Student: The target is a GNAT family acetyltransferase from an Oscillospiraceae bacterium, possibly just one domain of it: MIKLPRFDYMCQKNAFSGSIGDFRYKFFPNEEFNAFIAAVYKDNCYEVEKEAGRIIEEKFSYDEAGIIEAEKWIMEQYDV

The starting design is a 70-residue minibinder: SLSLKEIVSILYKTAKRLLSKYKSPEKVKLYFGKSEPVYKKIMKGKASEKEMIKLKNFSLEVLDIVENSQ

Structure prediction before any mutation:
Amino acid sequence: MIKLPRFDYMCQKNAFSGSIGDFRYKFFPNEEFNAFIAAVYKDNCYEVEKEAGRIIEEKFSYDEAGIIEAEKWIMEQYDV
Amino acid sequence: SLSLKEIVSILYKTAKRLLSKYKSPEKVKLYFGKSEPVYKKIMKGKASEKEMIKLKNFSLEVLDIVENSQ
Repeated sequence: MIKLPRFDYMCQKNAFSGSIGDFRYKFFPNEEFNAFIAAVYKDNCYEVEKEAGRIIEEKFSYDEAGIIEAEKWIMEQYDV
Repeated sequence: SLSLKEIVSILYKTAKRLLSKYKSPEKVKLYFGKSEPVYKKIMKGKASEKEMIKLKNFSLEVLDIVENSQ
């Protein structure tokens, strides 16, 4: 089970990334800073995988509840 | 307290140094290296806040990759 930073860190416009083996995830605010985006991919980094079109992304609420839902969603993607 | 520009400077330089020092995927090194013009734009005070945040966050992911690839 992964754990993302709490809203007091994330609201400072930080991104967070991690991995489980070759599975990778990134969690970051959108450009408007009114939603979070969680992205999952493998092997490389977000920039490489996004250019290749291999990113799976989802939007979440810009609050603590959105962070908790993103944790669940990332783990669901890992388990597929 | 550090400004966003100062934070980016520290994170980018550290990420670049560690990426060069330790083994990492070649595509990550290549793509991160493409950030050099944006970094120079930031250091000249000519970049937007969005550009600075983007490079900050890319640098943070590279630091995570280096840390986790031991």

How does it sit on the target?

Tutor: Its second and third helices form the interface. On helix 2, binder K27, V28 and Y31 cover target N44, C45, E47, V48 and E51. On helix 3, binder E49, I53, K56 and N57 meet the target loop from K13 to A15. Further along, binder F58, E61 and I65 gather around target C45, with E61 hydrogen bonding to target Y41 and the backbone of Y46. All structures and outcomes here are computed, not measured, with each effect drawn from a comparison of modelled interfaces.

Student: In the first trial, does L60->I on helix 3 weaken or strengthen binding?

Tutor: It weakens it, by prediction. Binder L60 only grazes target A15, yet the variant has no reliable placement on the target. Isoleucine branches close to the backbone and suits helices less well, but so faint a contact leaves the cause open.

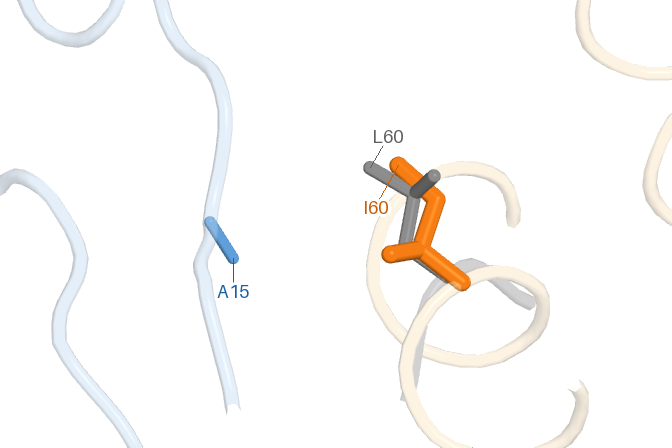
L60->I near target A15, with the old side chain gray, the new one orange and target residues blue. Only one of the repeated predictions is pictured each time, with dashes for its possible hydrogen bonds; the text counts only contacts that most of the models share.

Student: Assuming the Y31->V variant were built, would it beat the current lead?

Tutor: Probably not; it is predicted to fall short. Binder Y31 lies against target E47, V48 and E51 and hydrogen bonds to E51. Valine has neither the reach nor the hydroxyl, which may be why its docking is uncertain.

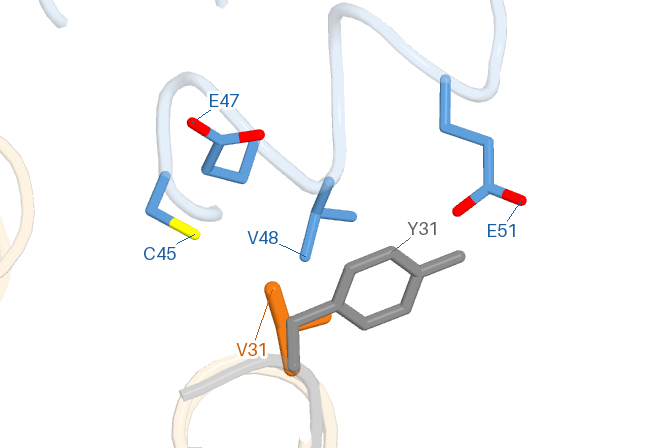
Y31->V laid onto the earlier pose, beside target E47, V48 and E51.

Student: Do K56->F and D64->E together make it bind better?

Tutor: No, predicted binding is worse. Binder K56 hydrogen bonds to target N14, which a phenylalanine side chain cannot do, while binder D64 just brushes target S17, G18 and R24. No clear pose emerges, and this trial cannot divide the blame.

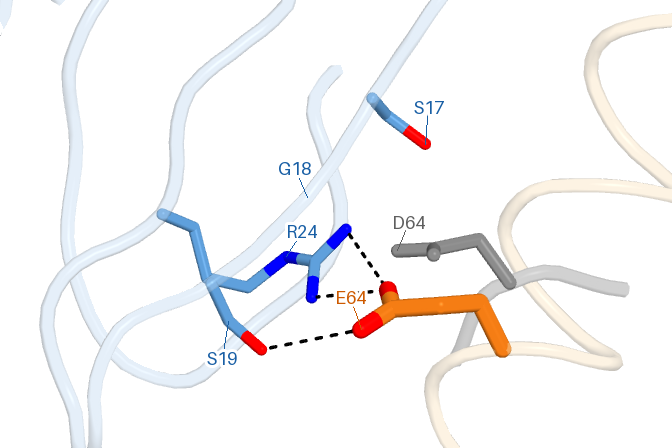
D64->E beside target S17, G18, S19 and R24.

Student: Does pairing E61->Y with N68->T weaken or strengthen binding?

Tutor: It weakens predicted binding greatly, leaving no dependable pose. Binder E61 rests on target S17 and C45 while hydrogen bonding to Y41 and the Y46 backbone, and a tyrosine ring may not fit there. Binder N68 only skims target S19, but its edit could contribute too.

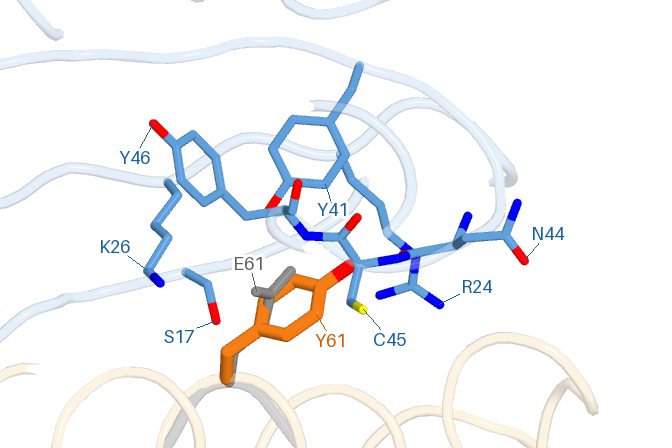
E61->Y laid onto the earlier pose, among target S17, Y41, C45 and Y46.

Student: Would L60->Y beat the current lead?

Tutor: Probably not; it is expected to bind less well, and its placement is unclear. Both a same-sized and a larger replacement lose to binder L60. Its light touch on target A15 explains little, so leucine may matter to the helix itself.

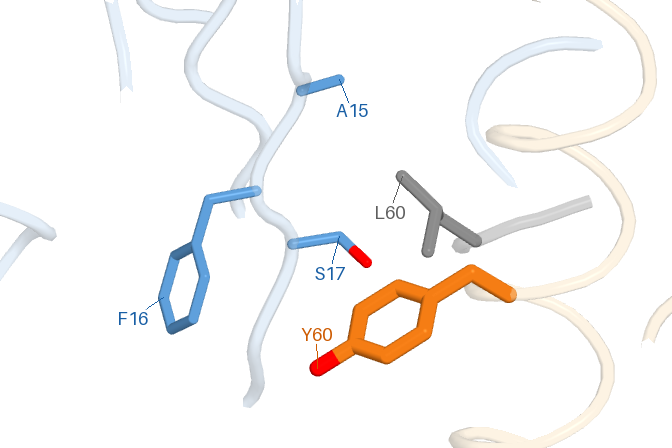
L60->Y near target A15, F16 and S17.

Student: Does E61->D improve binding?

Tutor: No, predicted binding is far worse, with no settled pose. Aspartate keeps the charge but is one carbon shorter, so it may be unable to reach target Y41 and the Y46 backbone. Charge alone seems insufficient.

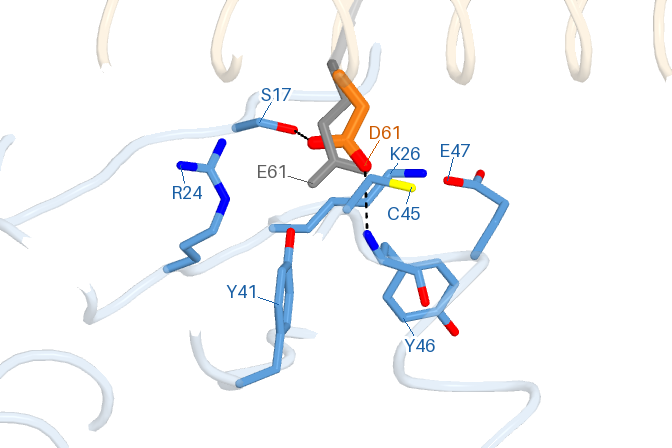
E61->D among target S17, R24, K26, Y41 and Y46.

Student: Does E61->W weaken or strengthen it?

Tutor: It sharply weakens modelled binding, and the binder finds no convincing position. Tryptophan offers plenty of surface, but its bulky ring cannot accept hydrogen bonds as glutamate does at target Y41 and Y46.

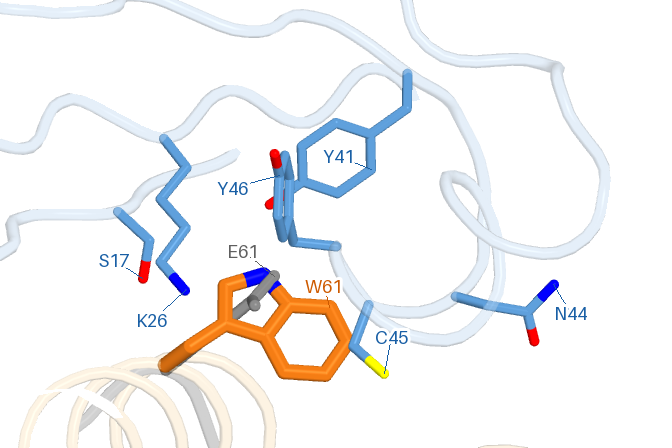
E61->W laid onto the earlier pose, among target K26, Y41, C45 and Y46.

Student: If K56->A were built, would it outdo the current lead?

Tutor: Probably not; the prediction puts it behind, with uncertain docking. Alanine cannot make binder K56's hydrogen bond to target N14. This edit comes alone, so it is cleaner evidence that the lysine contributes.

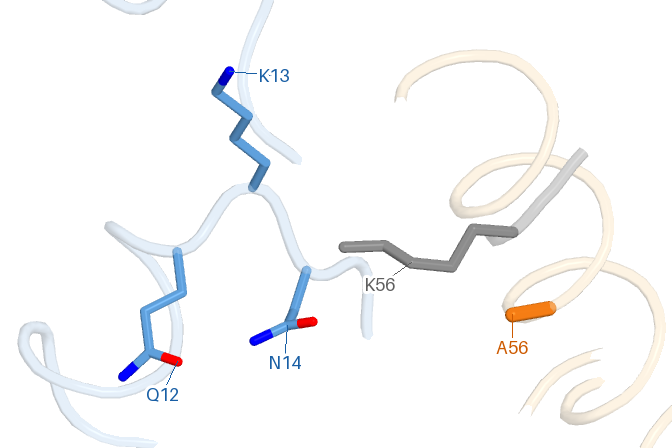
K56->A beside target Q12, K13 and N14.

Student: Does E49->K, early in helix 3, help binding?

Tutor: No, it is predicted to bind worse. Binder E49 forms a salt bridge with target K13. The edit would put two positive charges together there, a plausible reason that no firm pose appears.

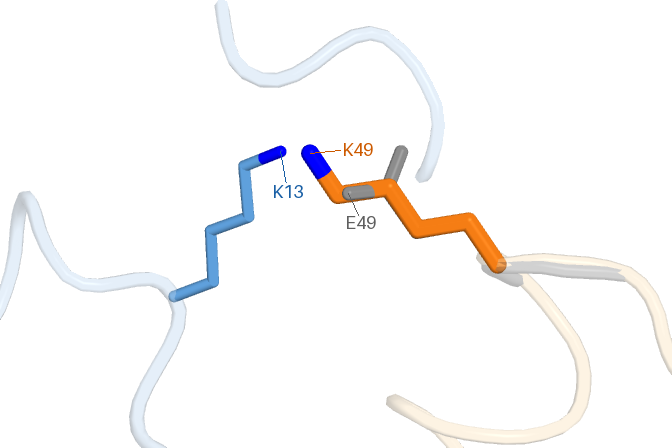
E49->K laid onto the earlier pose, near target K13.

Student: Does E61->R weaken or strengthen binding?

Tutor: It weakens it greatly in the prediction, again without a trustworthy pose. Arginine donates hydrogen bonds where glutamate accepts them, and brings positive charge near target K26. The site appears to need both glutamate's length and its carboxylate.

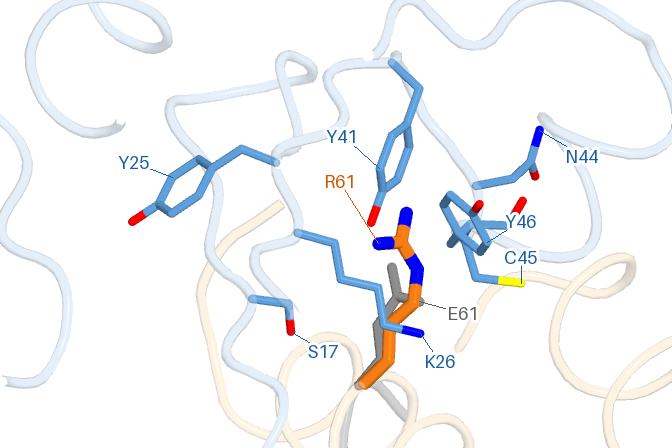
E61->R laid onto the earlier pose, among target K26, Y41, C45 and Y46.

Student: Would a K54->A variant on helix 3 beat the current lead?

Tutor: Probably not; it is predicted to fall far short, with no well-defined placement. Binder K54 hardly meets target E47, so contacts don't explain a loss this large. Longer-range attraction to that acidic patch is one possibility.

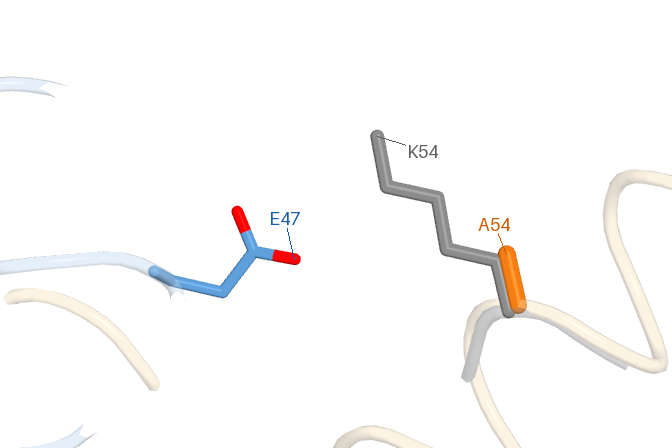
K54->A laid onto the earlier pose, near target E47.

Student: Does N57->Q make it bind better?

Tutor: No, modelled binding drops and the pose becomes doubtful. Binder N57 rests on target A15 and hydrogen bonds to the backbone of target K13 and A15. Glutamine carries the same amide one carbon further out, perhaps misaligning those bonds.

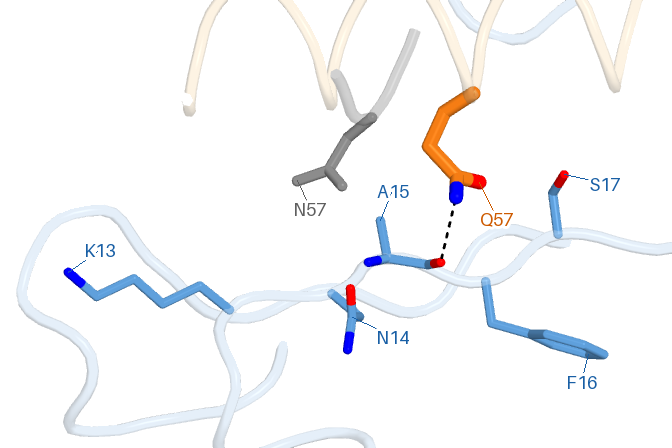
N57->Q along the target stretch from K13 to S17.

Student: Does K40->E on helix 2 weaken or strengthen binding?

Tutor: Neither; predicted binding is about steady. Neither residue at binder position 40 keeps contact with the target, which may be why reversing the charge matters so little. The starting design remains the current lead.

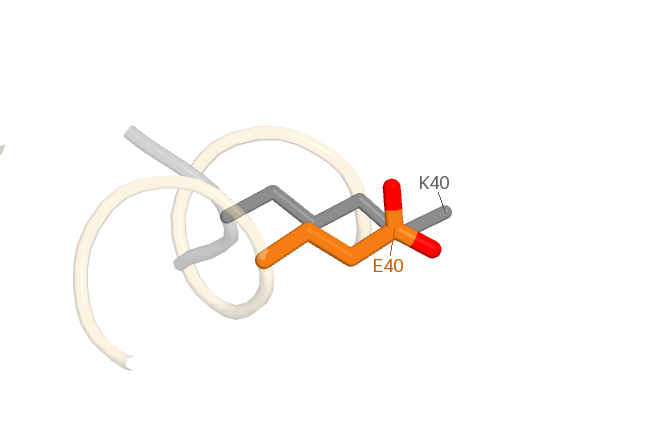
K40->E, with no target residue close enough to draw.

Student: Assuming Y31->N and E49->R were built together, would they beat the current lead?

Tutor: Probably not; they are expected to fall far short, and no reliable pose forms. The binder gives up the ring against target E47, V48 and E51, and its salt bridge partner for target K13 turns positive. Both positions suffer from single edits too, so the losses may add up.

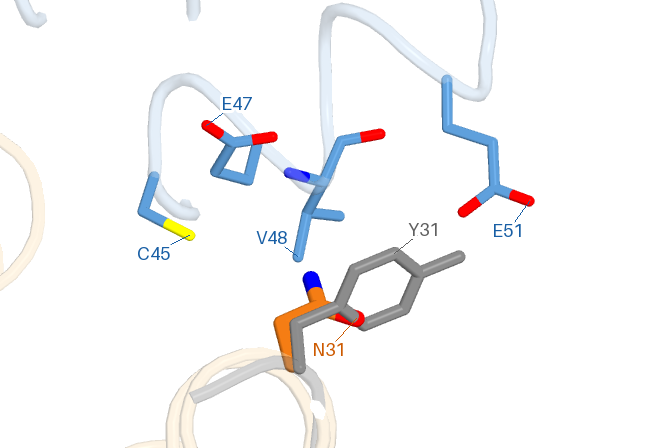
Y31->N laid onto the earlier pose, beside target E47, V48 and E51.

Student: Does K13->L on the binder's first helix improve binding?

Tutor: Yes, predicted binding rises greatly, and this becomes the current lead. Neither side chain holds a target contact. Elsewhere, binder N57 gains packing on target N14 and binder E61 loses it on target S17, shifts too modest to explain the gain. Leucine may stabilize the binder's own fold.

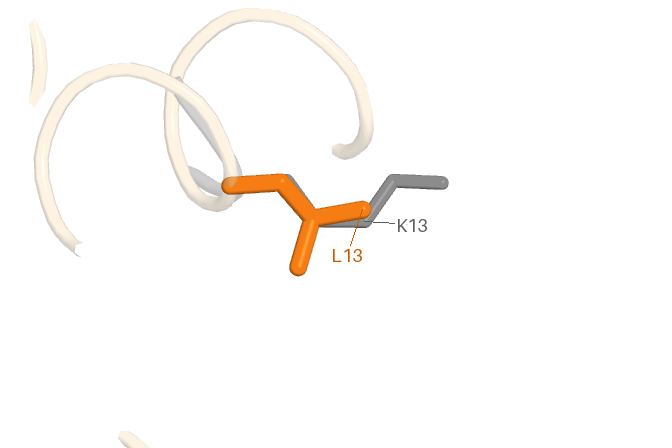
Binder K13->L, with no target residue close enough to draw.

Student: Do the binder edits R17->I on helix 1 and S35->Q on helix 2 weaken or strengthen that design?

Tutor: They strengthen predicted binding, so both join K13->L in the current lead. Neither position has steady target contact, before or after. Binder N68 settles against target S19, but binder Y31 loses its packing on target E47, and binder E49 and I53 lose target K13. The contacts don't account for the improvement, and neither edit can be credited alone.

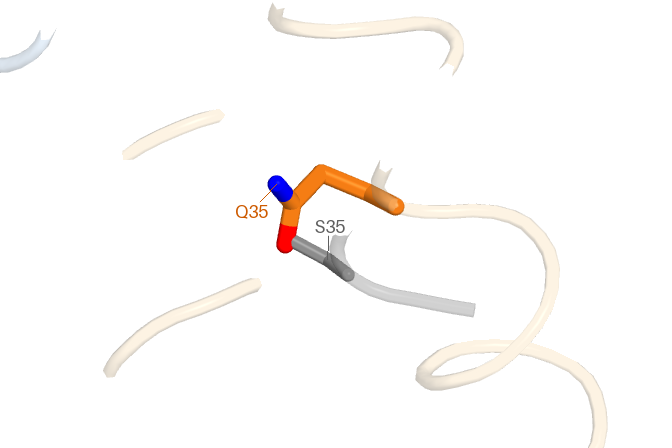
S35->Q, with no target residue close enough to draw.

Student: Would E61->D on this background beat the current lead?

Tutor: Probably not; it is predicted to fall far short. This time there is a pose to inspect. Binder D61 hydrogen bonds to target S17 instead of Y41 and the Y46 backbone, loses the packing on C45, and sits near the like-charged target E47. Binder E49 and I53 regain target K13, evidently without compensating. This supports the idea that glutamate's reach matters.

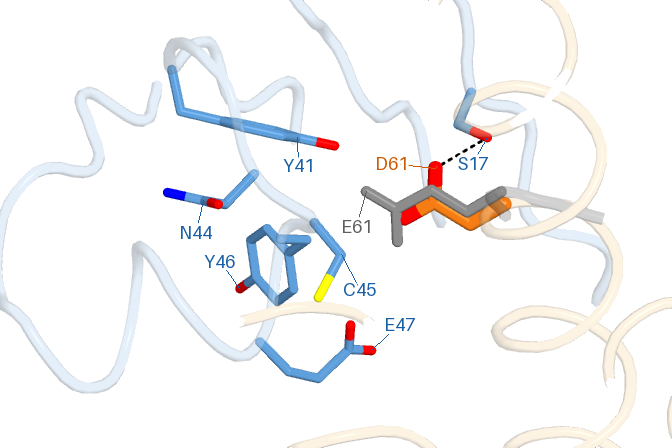
E61->D among target S17, Y41, C45, Y46 and E47.

Student: Does N57->Y make the binder bind better?

Tutor: Yes, predicted binding goes up, and the edit is kept. In the current lead, binder N57 only packs on target A15. Tyrosine spreads across target K13, N14, A15, F28 and P29 and hydrogen bonds to the K13 backbone. Unlike glutamine, tried on the starting design, it offers a broad ring, which seems to suit this partly nonpolar patch. Binder K27 also gains target N44, binder Y31 regains target E47, and binder E49's salt bridge returns.

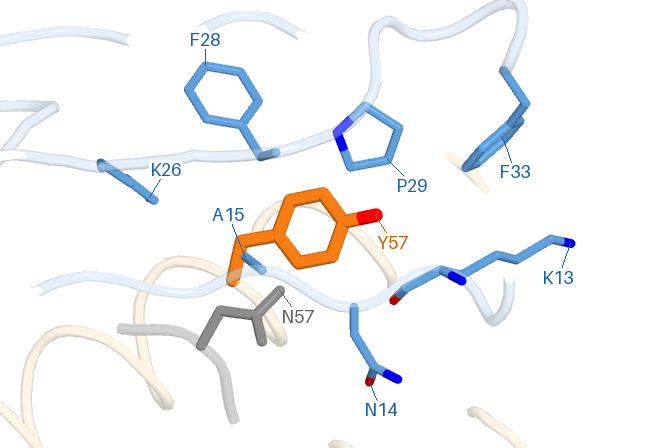
N57->Y against target K13, N14, A15, F28 and P29.

Student: Which design is best overall?

Tutor: The one carrying K13->L, R17->I, S35->Q and N57->Y, which has a confidently modelled interface and is predicted to bind far better than the start: SLSLKEIVSILYLTAKILLSKYKSPEKVKLYFGKQEPVYKKIMKGKASEKEMIKLKYFSLEVLDIVENSQ

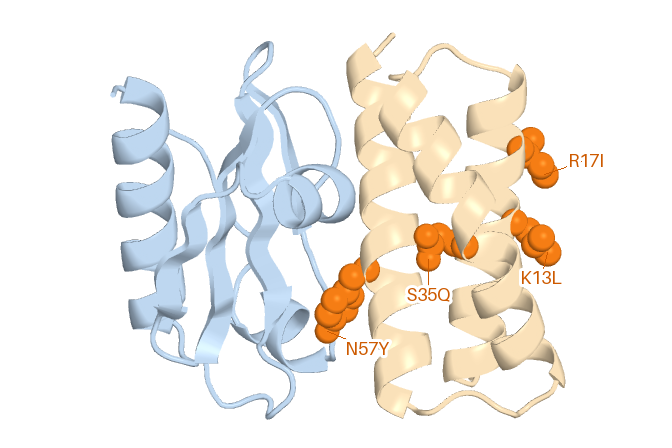
The final complex, with the target pale blue, the binder pale orange and the changed side chains as orange spheres.

Student: So what does this target want from a binder?

Tutor: The predictions favor glutamate at binder position 61 above all. In the final model it hydrogen bonds to target Y41 and the Y46 backbone and forms salt bridges with target R24 and K26. Shorter, aromatic and positive replacements all fare far worse.

They also favor tyrosine at binder 57 over target F28 and P29, tyrosine at binder 31 against target E47 and V48, an acid at binder 49 for target K13, and lysine at binder 56 for target N14. Binder V28, F58 and I65 supply nonpolar packing around target C45 and E47, while binder K50 and D64 pair with target E31 and R24, though no trial isolates these.

The predictions argue against shrinking binder Y31, making binder position 49 positive, or assuming that binder K54 and L60 are free to change because they make so little contact. Away from the interface, they favor leucine at binder 13 and the pairing of I17 with Q35, perhaps because these support the helices that meet the target.